# Reading a nanobody interface on a DUF7660 protein

The surface covered by this nanobody is a patch of helices and neighboring loops, mixing hydrophobic and polar side chains, on a DUF7660 family protein from an unclassified Pseudomonas.

Target sequence: MDLQTLLHQVHDDQTFLRFARALMADKTAHSSESTEWQNDTVEGFLESAIAWAEDSDFGIGQGLQPSNPWQQFAVFLYCGKIYE

Starting nanobody: QVQLQESGGGLVQAGGSLRLSCAASGGYIRNYNVAWFRQAPGKAREFAAGIYSRDGSTDYEDSVKGRFTISRDNAKNTMYLQMNSLKPEDTAVYYCAAGLPLYTDFDPENPDRYYWGKGTQVTVSS

Modelled complex:
Amino acid sequence: MDLQTLLHQVHDDQTFLRFARALMADKTAHSSESTEWQNDTVEGFLESAIAWAEDSDFGIGQGLQPSNPWQQFAVFLYCGKIYE
Amino acid sequence: QVQLQESGGGLVQAGGSLRLSCAASGGYIRNYNVAWFRQAPGKAREFAAGIYSRDGSTDYEDSVKGRFTISRDNAKNTMYLQMNSLKPEDTAVYYCAAGLPLYTDFDPENPDRYYWGKGTQVTVSS
Repeated sequence: MDLQTLLHQVHDDQTFLRFARALMADKTAHSSESTEWQNDTVEGFLESAIAWAEDSDFGIGQGLQPSNPWQQFAVFLYCGKIYE
Repeated sequence: QVQLQESGGGLVQAGGSLRLSCAASGGYIRNYNVAWFRQAPGKAREFAAGIYSRDGSTDYEDSVKGRFTISRDNAKNTMYLQMNSLKPEDTAVYYCAAGLPLYTDFDPENPDRYYWGKGTQVTVSS
């Protein structure tokens, strides 16, 4: 349930999948009228994630570490939810 | 990207109160760690108060604890800083900031972690 805690913990494929499963469950639990999700389509989700990655140098510009690419990918997915 | 706009700054006498607002657009503040930082003339920017996205818990710099209260209104997409018992040393430009919820602290030495507002001046006269 706590996406932010799971996101912080991502460092390998197992922790990435835990986060990804929680993100899926989070979308299922929220209606399209929720103020938490910016996107309701696959296309919008990907557009938002891509925009964040391009804007932030895939998070490097925001302090993400290249030694943990699993967390970069998890933030990419998270930004599909939250980035505009 | 999320965009932030502060308001509510101004001139106030010592002992007085102000309420700062930070309105967000292009993103929902519920999804970010959000904070107020401040920068006094000739000084480094410092953390004042913050709210963690994951549990809504708050944190305060020691010199403002008990006098400042941070809050958020998710329906209005706005964060607030209620500042009471103001002192001349509280004089600063106050910035609201929003960051991805990856970090366990609010660190003014890593400004690239945050999306920043333009700042609002608070001046406390004796």

Numbering runs sequentially along each chain, without an antibody scheme. Every structure and binding verdict here is computed, not measured. Each round makes substitutions in the binder and compares the result with the template, the best design so far.

## Round 1: Y28R, N31L, L102E

In CDR1, Y28 lies against target T35, E36 and Q38, while N31 hydrogen-bonds to target E36 and Y78 and touches I82. In CDR3, L102 contacts target L7, L64 and V75, and its backbone bonds to H8. Do these substitutions disrupt association?

Prediction: Yes, severely, and no reliable pose emerges. A charge among hydrophobic residues may be costly, but the three effects cannot be separated.

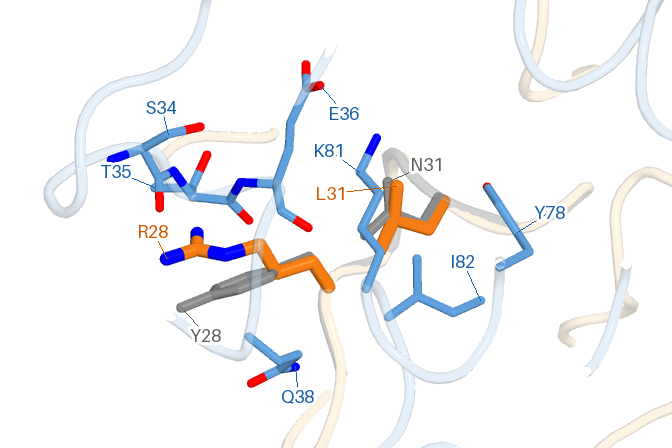
N31L and Y28R, overlaid on the earlier pose near target E36, Q38 and I82, with old side chains gray, new ones orange and target residues blue. Throughout, dashed lines are the polar contacts of just the one model drawn; the text goes by what most predictions agree on, which may be fewer bonds.

## Round 2: R54K

R54, in CDR2, rests on target D2. Assuming lysine replaces it, does binding drop?

Prediction: No, it stays about level. Lysine touches target D2 and Q4, and probably serves similarly as a long, positive side chain. The template stands.

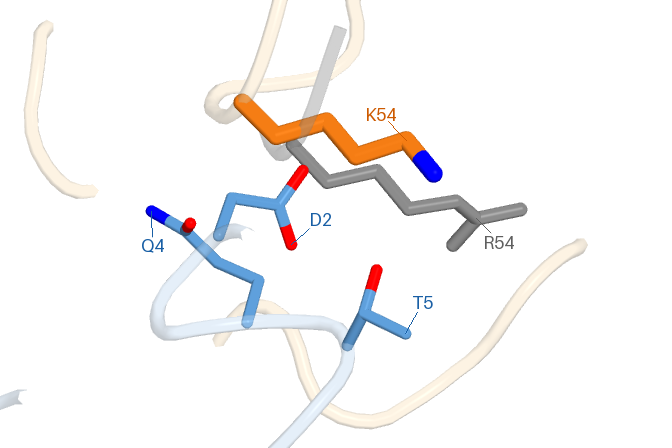
R54K beside target D2, Q4 and T5.

## Round 3: L102N

L102 sits against target L7, L64 and V75. Can you tell whether asparagine affects binding?

Prediction: It seems to: binding improves, and this becomes the template. N102 retains target L7, V75 and the bond to H8. Binder L100 gains target Y78 and C79, and binder Y103 bonds to the backbone of target L64, so a slightly smaller residue may let the loop settle.

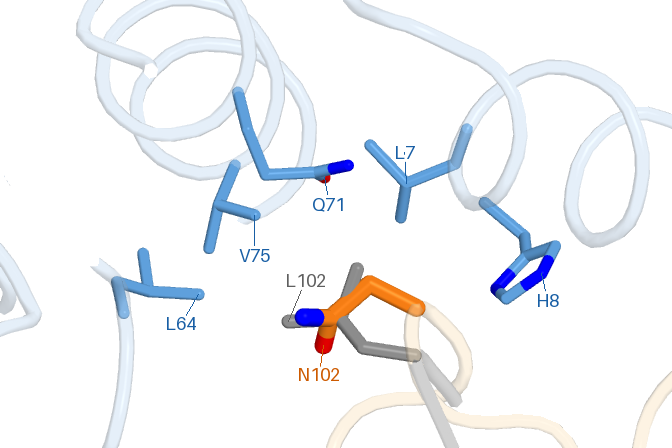
L102N among target L7, H8, L64 and V75.

## Round 4: N31F

N31 touches target I82 and bonds through its backbone to target Y78. Does phenylalanine make a better or a worse binder?

Prediction: A far worse one, with no dependable pose. The ring may be hard to accommodate in this particular template.

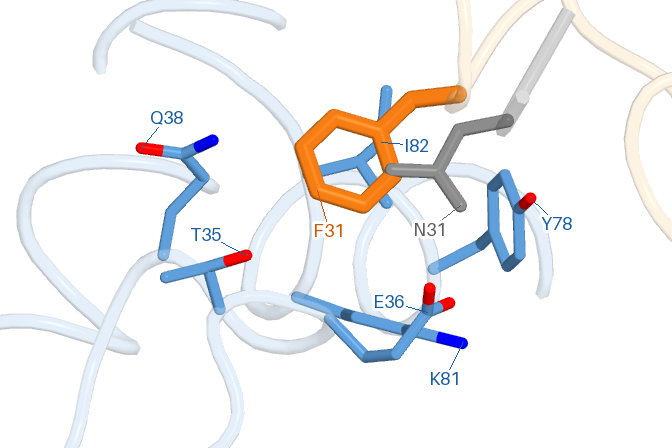
N31F near target E36, Y78 and I82.

## Round 5: T104I

T104, in CDR3, leans on target H8. For binding, is isoleucine one to keep or toss?

Prediction: Either, as binding barely changes. Isoleucine, also beta-branched, touches the same histidine. Binder R30 gains a salt bridge to target E36, while binder S53 loses its bond to target Q4. The template keeps threonine.

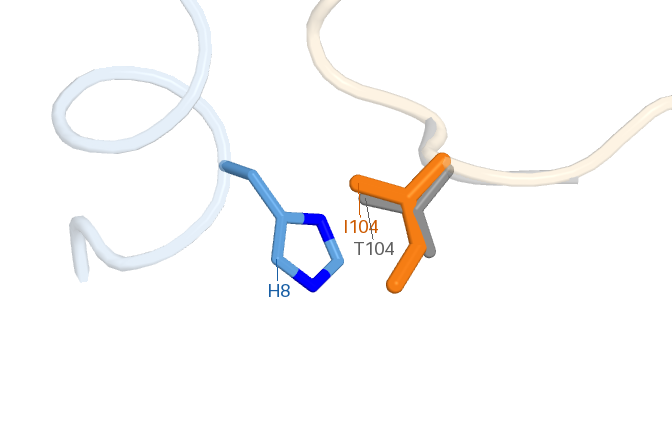
T104I against target H8.

## Round 6: S53L

S53, in CDR2, hydrogen-bonds to target Q4. Which way does leucine move binding?

Prediction: Downward. Leucine only grazes target Q4 and Y78. Round 5 tolerates losing the hydrogen bond, so added bulk may share the blame.

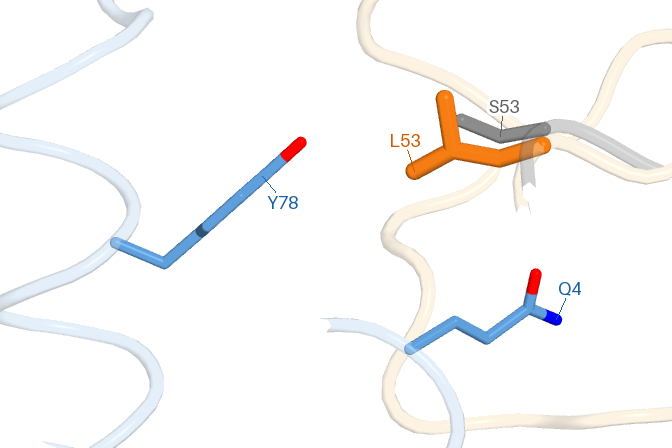
S53L near target Q4 and Y78.

## Round 7: N110K

N110, in CDR3, makes no lasting target contact. Does lysine disrupt association?

Prediction: Yes, association weakens. Lysine also stays clear of the target, so contacts do not explain the result.

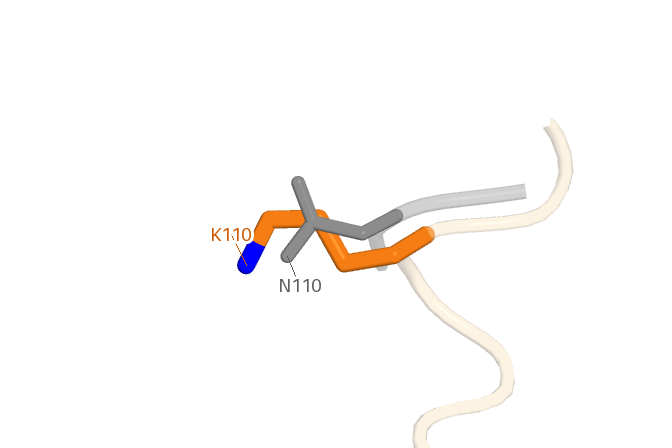
N110K, with no target residue close enough to draw.

## Round 8: Y28I, R54Y

Y28 covers target E36 and Q38, and R54 meets target D2 and Q4. Assuming both are replaced, does binding drop?

Prediction: Yes, it drops. I28 merely brushes target T35 and Q38, while Y54 keeps arginine's partners. Thinner packing or the lost charge near target D2 could be responsible.

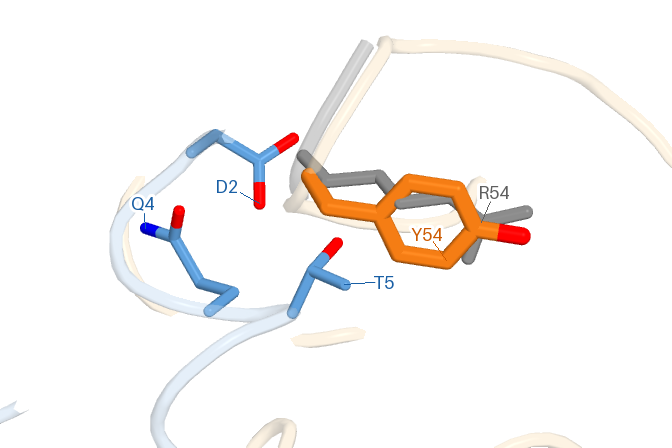
R54Y beside target D2, Q4 and T5.

## Round 9: R54M, P101Y, Y103Q

R54 touches target D2 and Q4. In CDR3, P101 rests on target Q4 and Y78, and Y103 bonds to the backbone of target Q62, G63 and L64. Do these substitutions affect binding?

Prediction: They seem to: binding weakens sharply, leaving no trustworthy pose. Losing proline's rigidity or tyrosine's reach could unsettle CDR3, though no substitution is isolated.

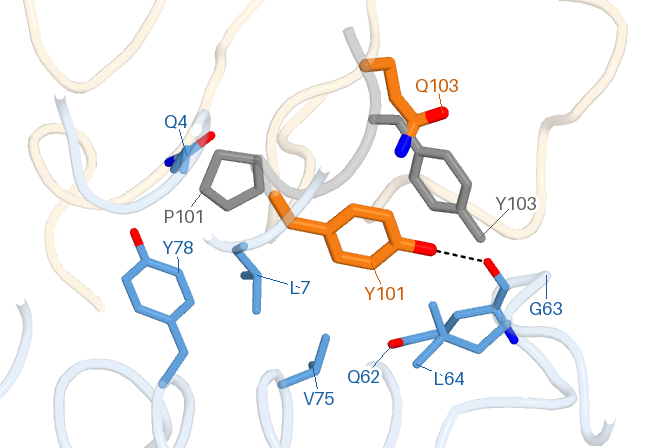
P101Y and Y103Q near target Q4, Q62, G63, L64 and Y78.

## Round 10: N102W, Y103Q

N102 contacts target L7, H8 and V75, while Y103 holds the target backbone from Q62 to L64. Is this variant a better or a worse binder?

Prediction: Much worse, without a credible pose. Tryptophan may be too large, but Y103Q, shared with round 9, is equally suspect.

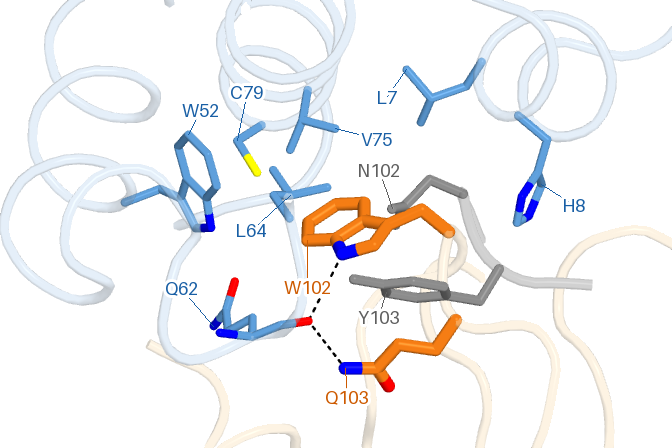
N102W and Y103Q near target L7, H8, Q62, L64 and V75.

## Round 11: N102V, T104I

N102 nestles against target L7 and V75, and both it and T104 meet target H8. Keep or toss these substitutions?

Prediction: Keep; binding improves, and both enter the template. V102 adds target L64 and Q71 to asparagine's contacts, while I104 stays on H8. Since T104I alone is neutral, valine probably drives the gain by being both compact and hydrophobic.

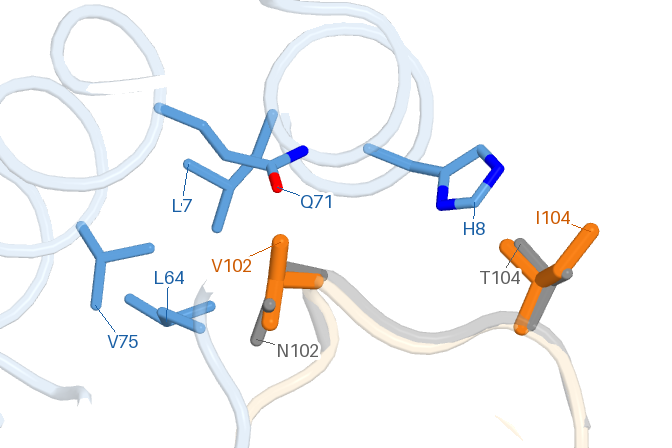
N102V and T104I among target L7, H8, L64, Q71 and V75.

## Round 12: N31F, N110K, D112N

N31 bonds to target E36 and Y78 and touches I82. In CDR3, N110 has no stable partner and D112 skims target G61 and Q62. In which direction does binding move?

Prediction: Upward, and all three carry forward. F31 packs against target E36, Q38 and I82, keeping the backbone bond to Y78. K110 remains unengaged, and N112 lightly touches target I60 through G63. N31F and N110K each hurt alone in an earlier template, so context apparently matters, and no single substitution earns the credit.

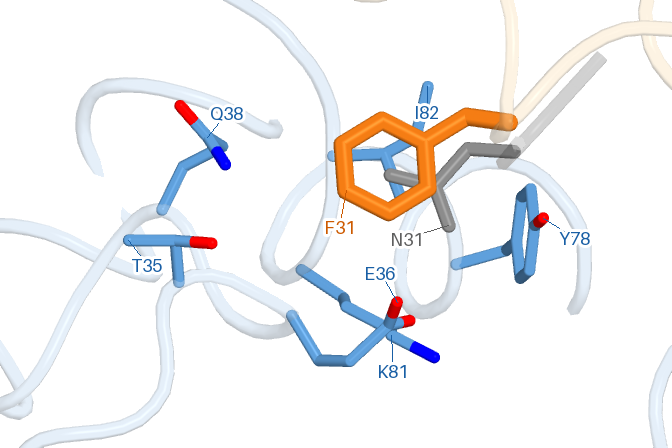
N31F against target E36, Q38, Y78 and I82.

## Round 13: Y28V, F31L, L100A

Y28 touches target Q38, F31 covers target E36, Q38 and I82, and L100 in CDR3 lies on target W52, Y78 and C79. Do these substitutions disrupt association?

Prediction: Yes, drastically; the pose becomes uncertain. All three shrink side chains, which probably removes too much packing.

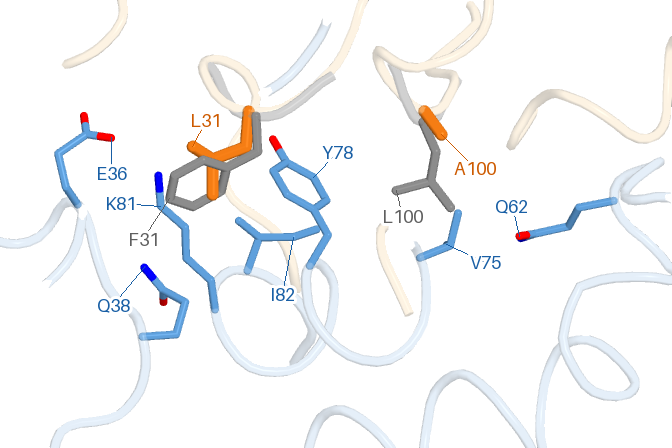
F31L and L100A, overlaid on the earlier pose near target Q38, Y78 and I82.

## Round 14: R30S, Y103I, Y115K

R30, in CDR1, bonds to the backbone of target T35 and forms a salt bridge with E36. Y103 grips target Q62 through L64, and Y115 in CDR3 bonds to target Q62. Assuming all three change, does binding drop?

Prediction: Yes, steeply, with no convincing pose. Removing several polar anchors together is a plausible cause.

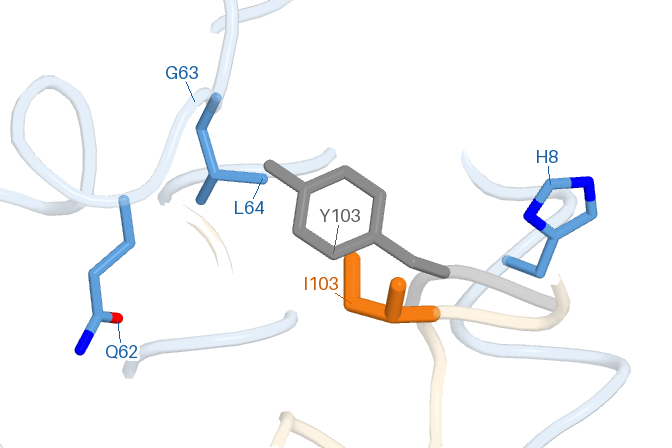
Y103I, overlaid on the earlier pose near target Q62, G63 and L64.

## Round 15: G27H

G27, in CDR1, just reaches target E84. Can you tell whether histidine affects binding?

Prediction: It seems to: binding weakens. Histidine finds no steady partner, binder Q1 loses its packing on target Y83, and binder L100 loses target Y78. The loop may need glycine's flexibility.

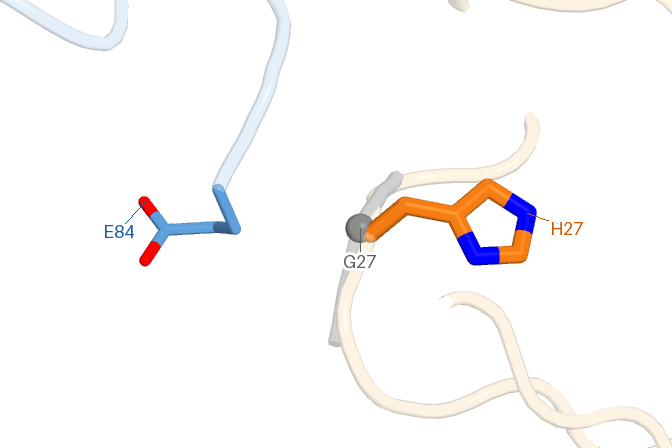
G27H near target E84.

## Round 16: R113Q

R113, in CDR3, grazes target Q62. Does glutamine make a better or a worse binder?

Prediction: A worse one. The faint contact persists and offers no explanation, although losing positive charge near an acidic target might matter.

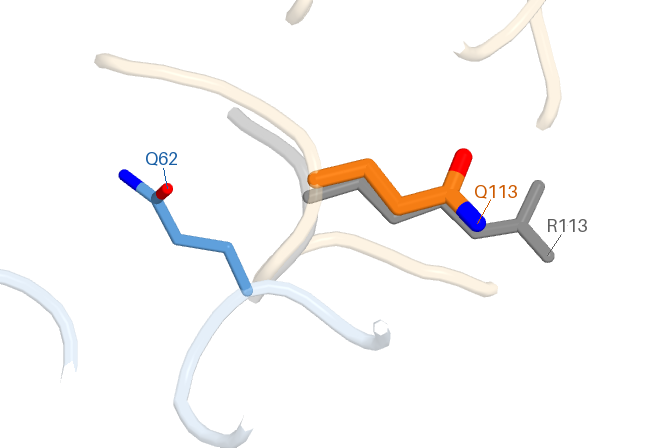
R113Q near target Q62.

## Round 17: N112S

N112 skims target I60 through G63. Keep or toss serine?

Prediction: Either; binding is comparable. Serine still brushes target G61 through G63, suggesting that either small polar residue suits this edge. The template keeps asparagine.

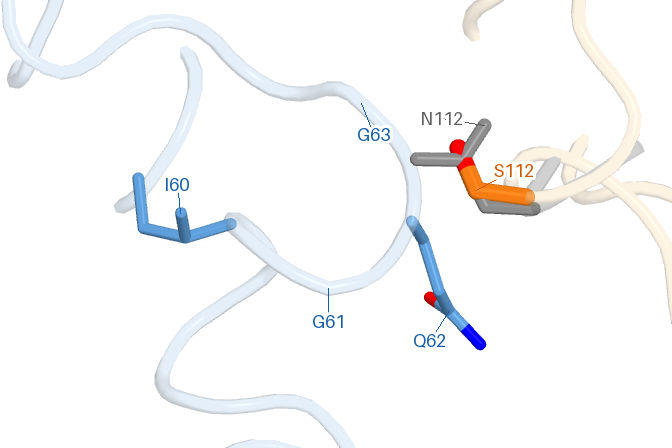
N112S near target I60, G61, Q62 and G63.

## What this target wants

The best design comes from round 12 and carries N31F, L102V, T104I, N110K and D112N. It has a confidently modelled interface and is predicted to bind far better than the start.

Final nanobody: QVQLQESGGGLVQAGGSLRLSCAASGGYIRFYNVAWFRQAPGKAREFAAGIYSRDGSTDYEDSVKGRFTISRDNAKNTMYLQMNSLKPEDTAVYYCAAGLPVYIDFDPEKPNRYYWGKGTQVTVSS

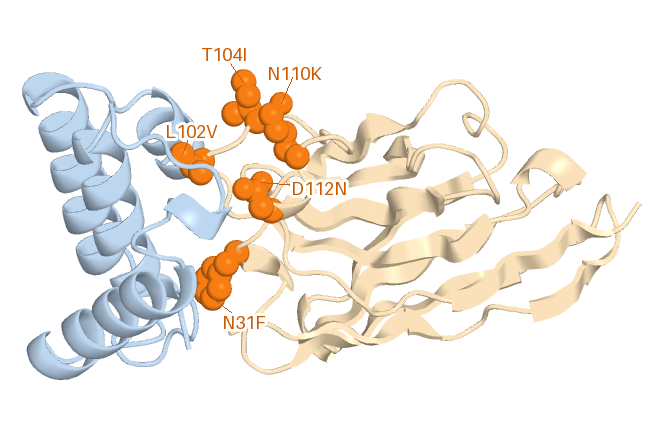
The final complex, with the target pale blue, the binder pale orange and side chains that differ from the start as orange spheres.

The predictions favor a compact, uncharged residue at binder position 102, with valine against target L7, L64 and V75 the best tried. Around it, L100 and P101 cover target Y78, and Y103 hydrogen-bonds to the target backbone from Q62 to L64. In CDR1, R30 pairs with target E36, and Y28 and F31 provide aromatic packing near target Q38, though phenylalanine is favored only in the later combination. Support for retaining binder positions 28, 30, 100, 101 and 103 comes from contacts and grouped substitutions.

The predictions also favor glycine at binder position 27, serine at 53, a positive residue at 54 and arginine at 113, while 104 and 112 allow some variation. They argue against glutamate or tryptophan at 102, replacing Y103, or trimming several packing residues together, and against assuming that a substitution behaves alike in every template.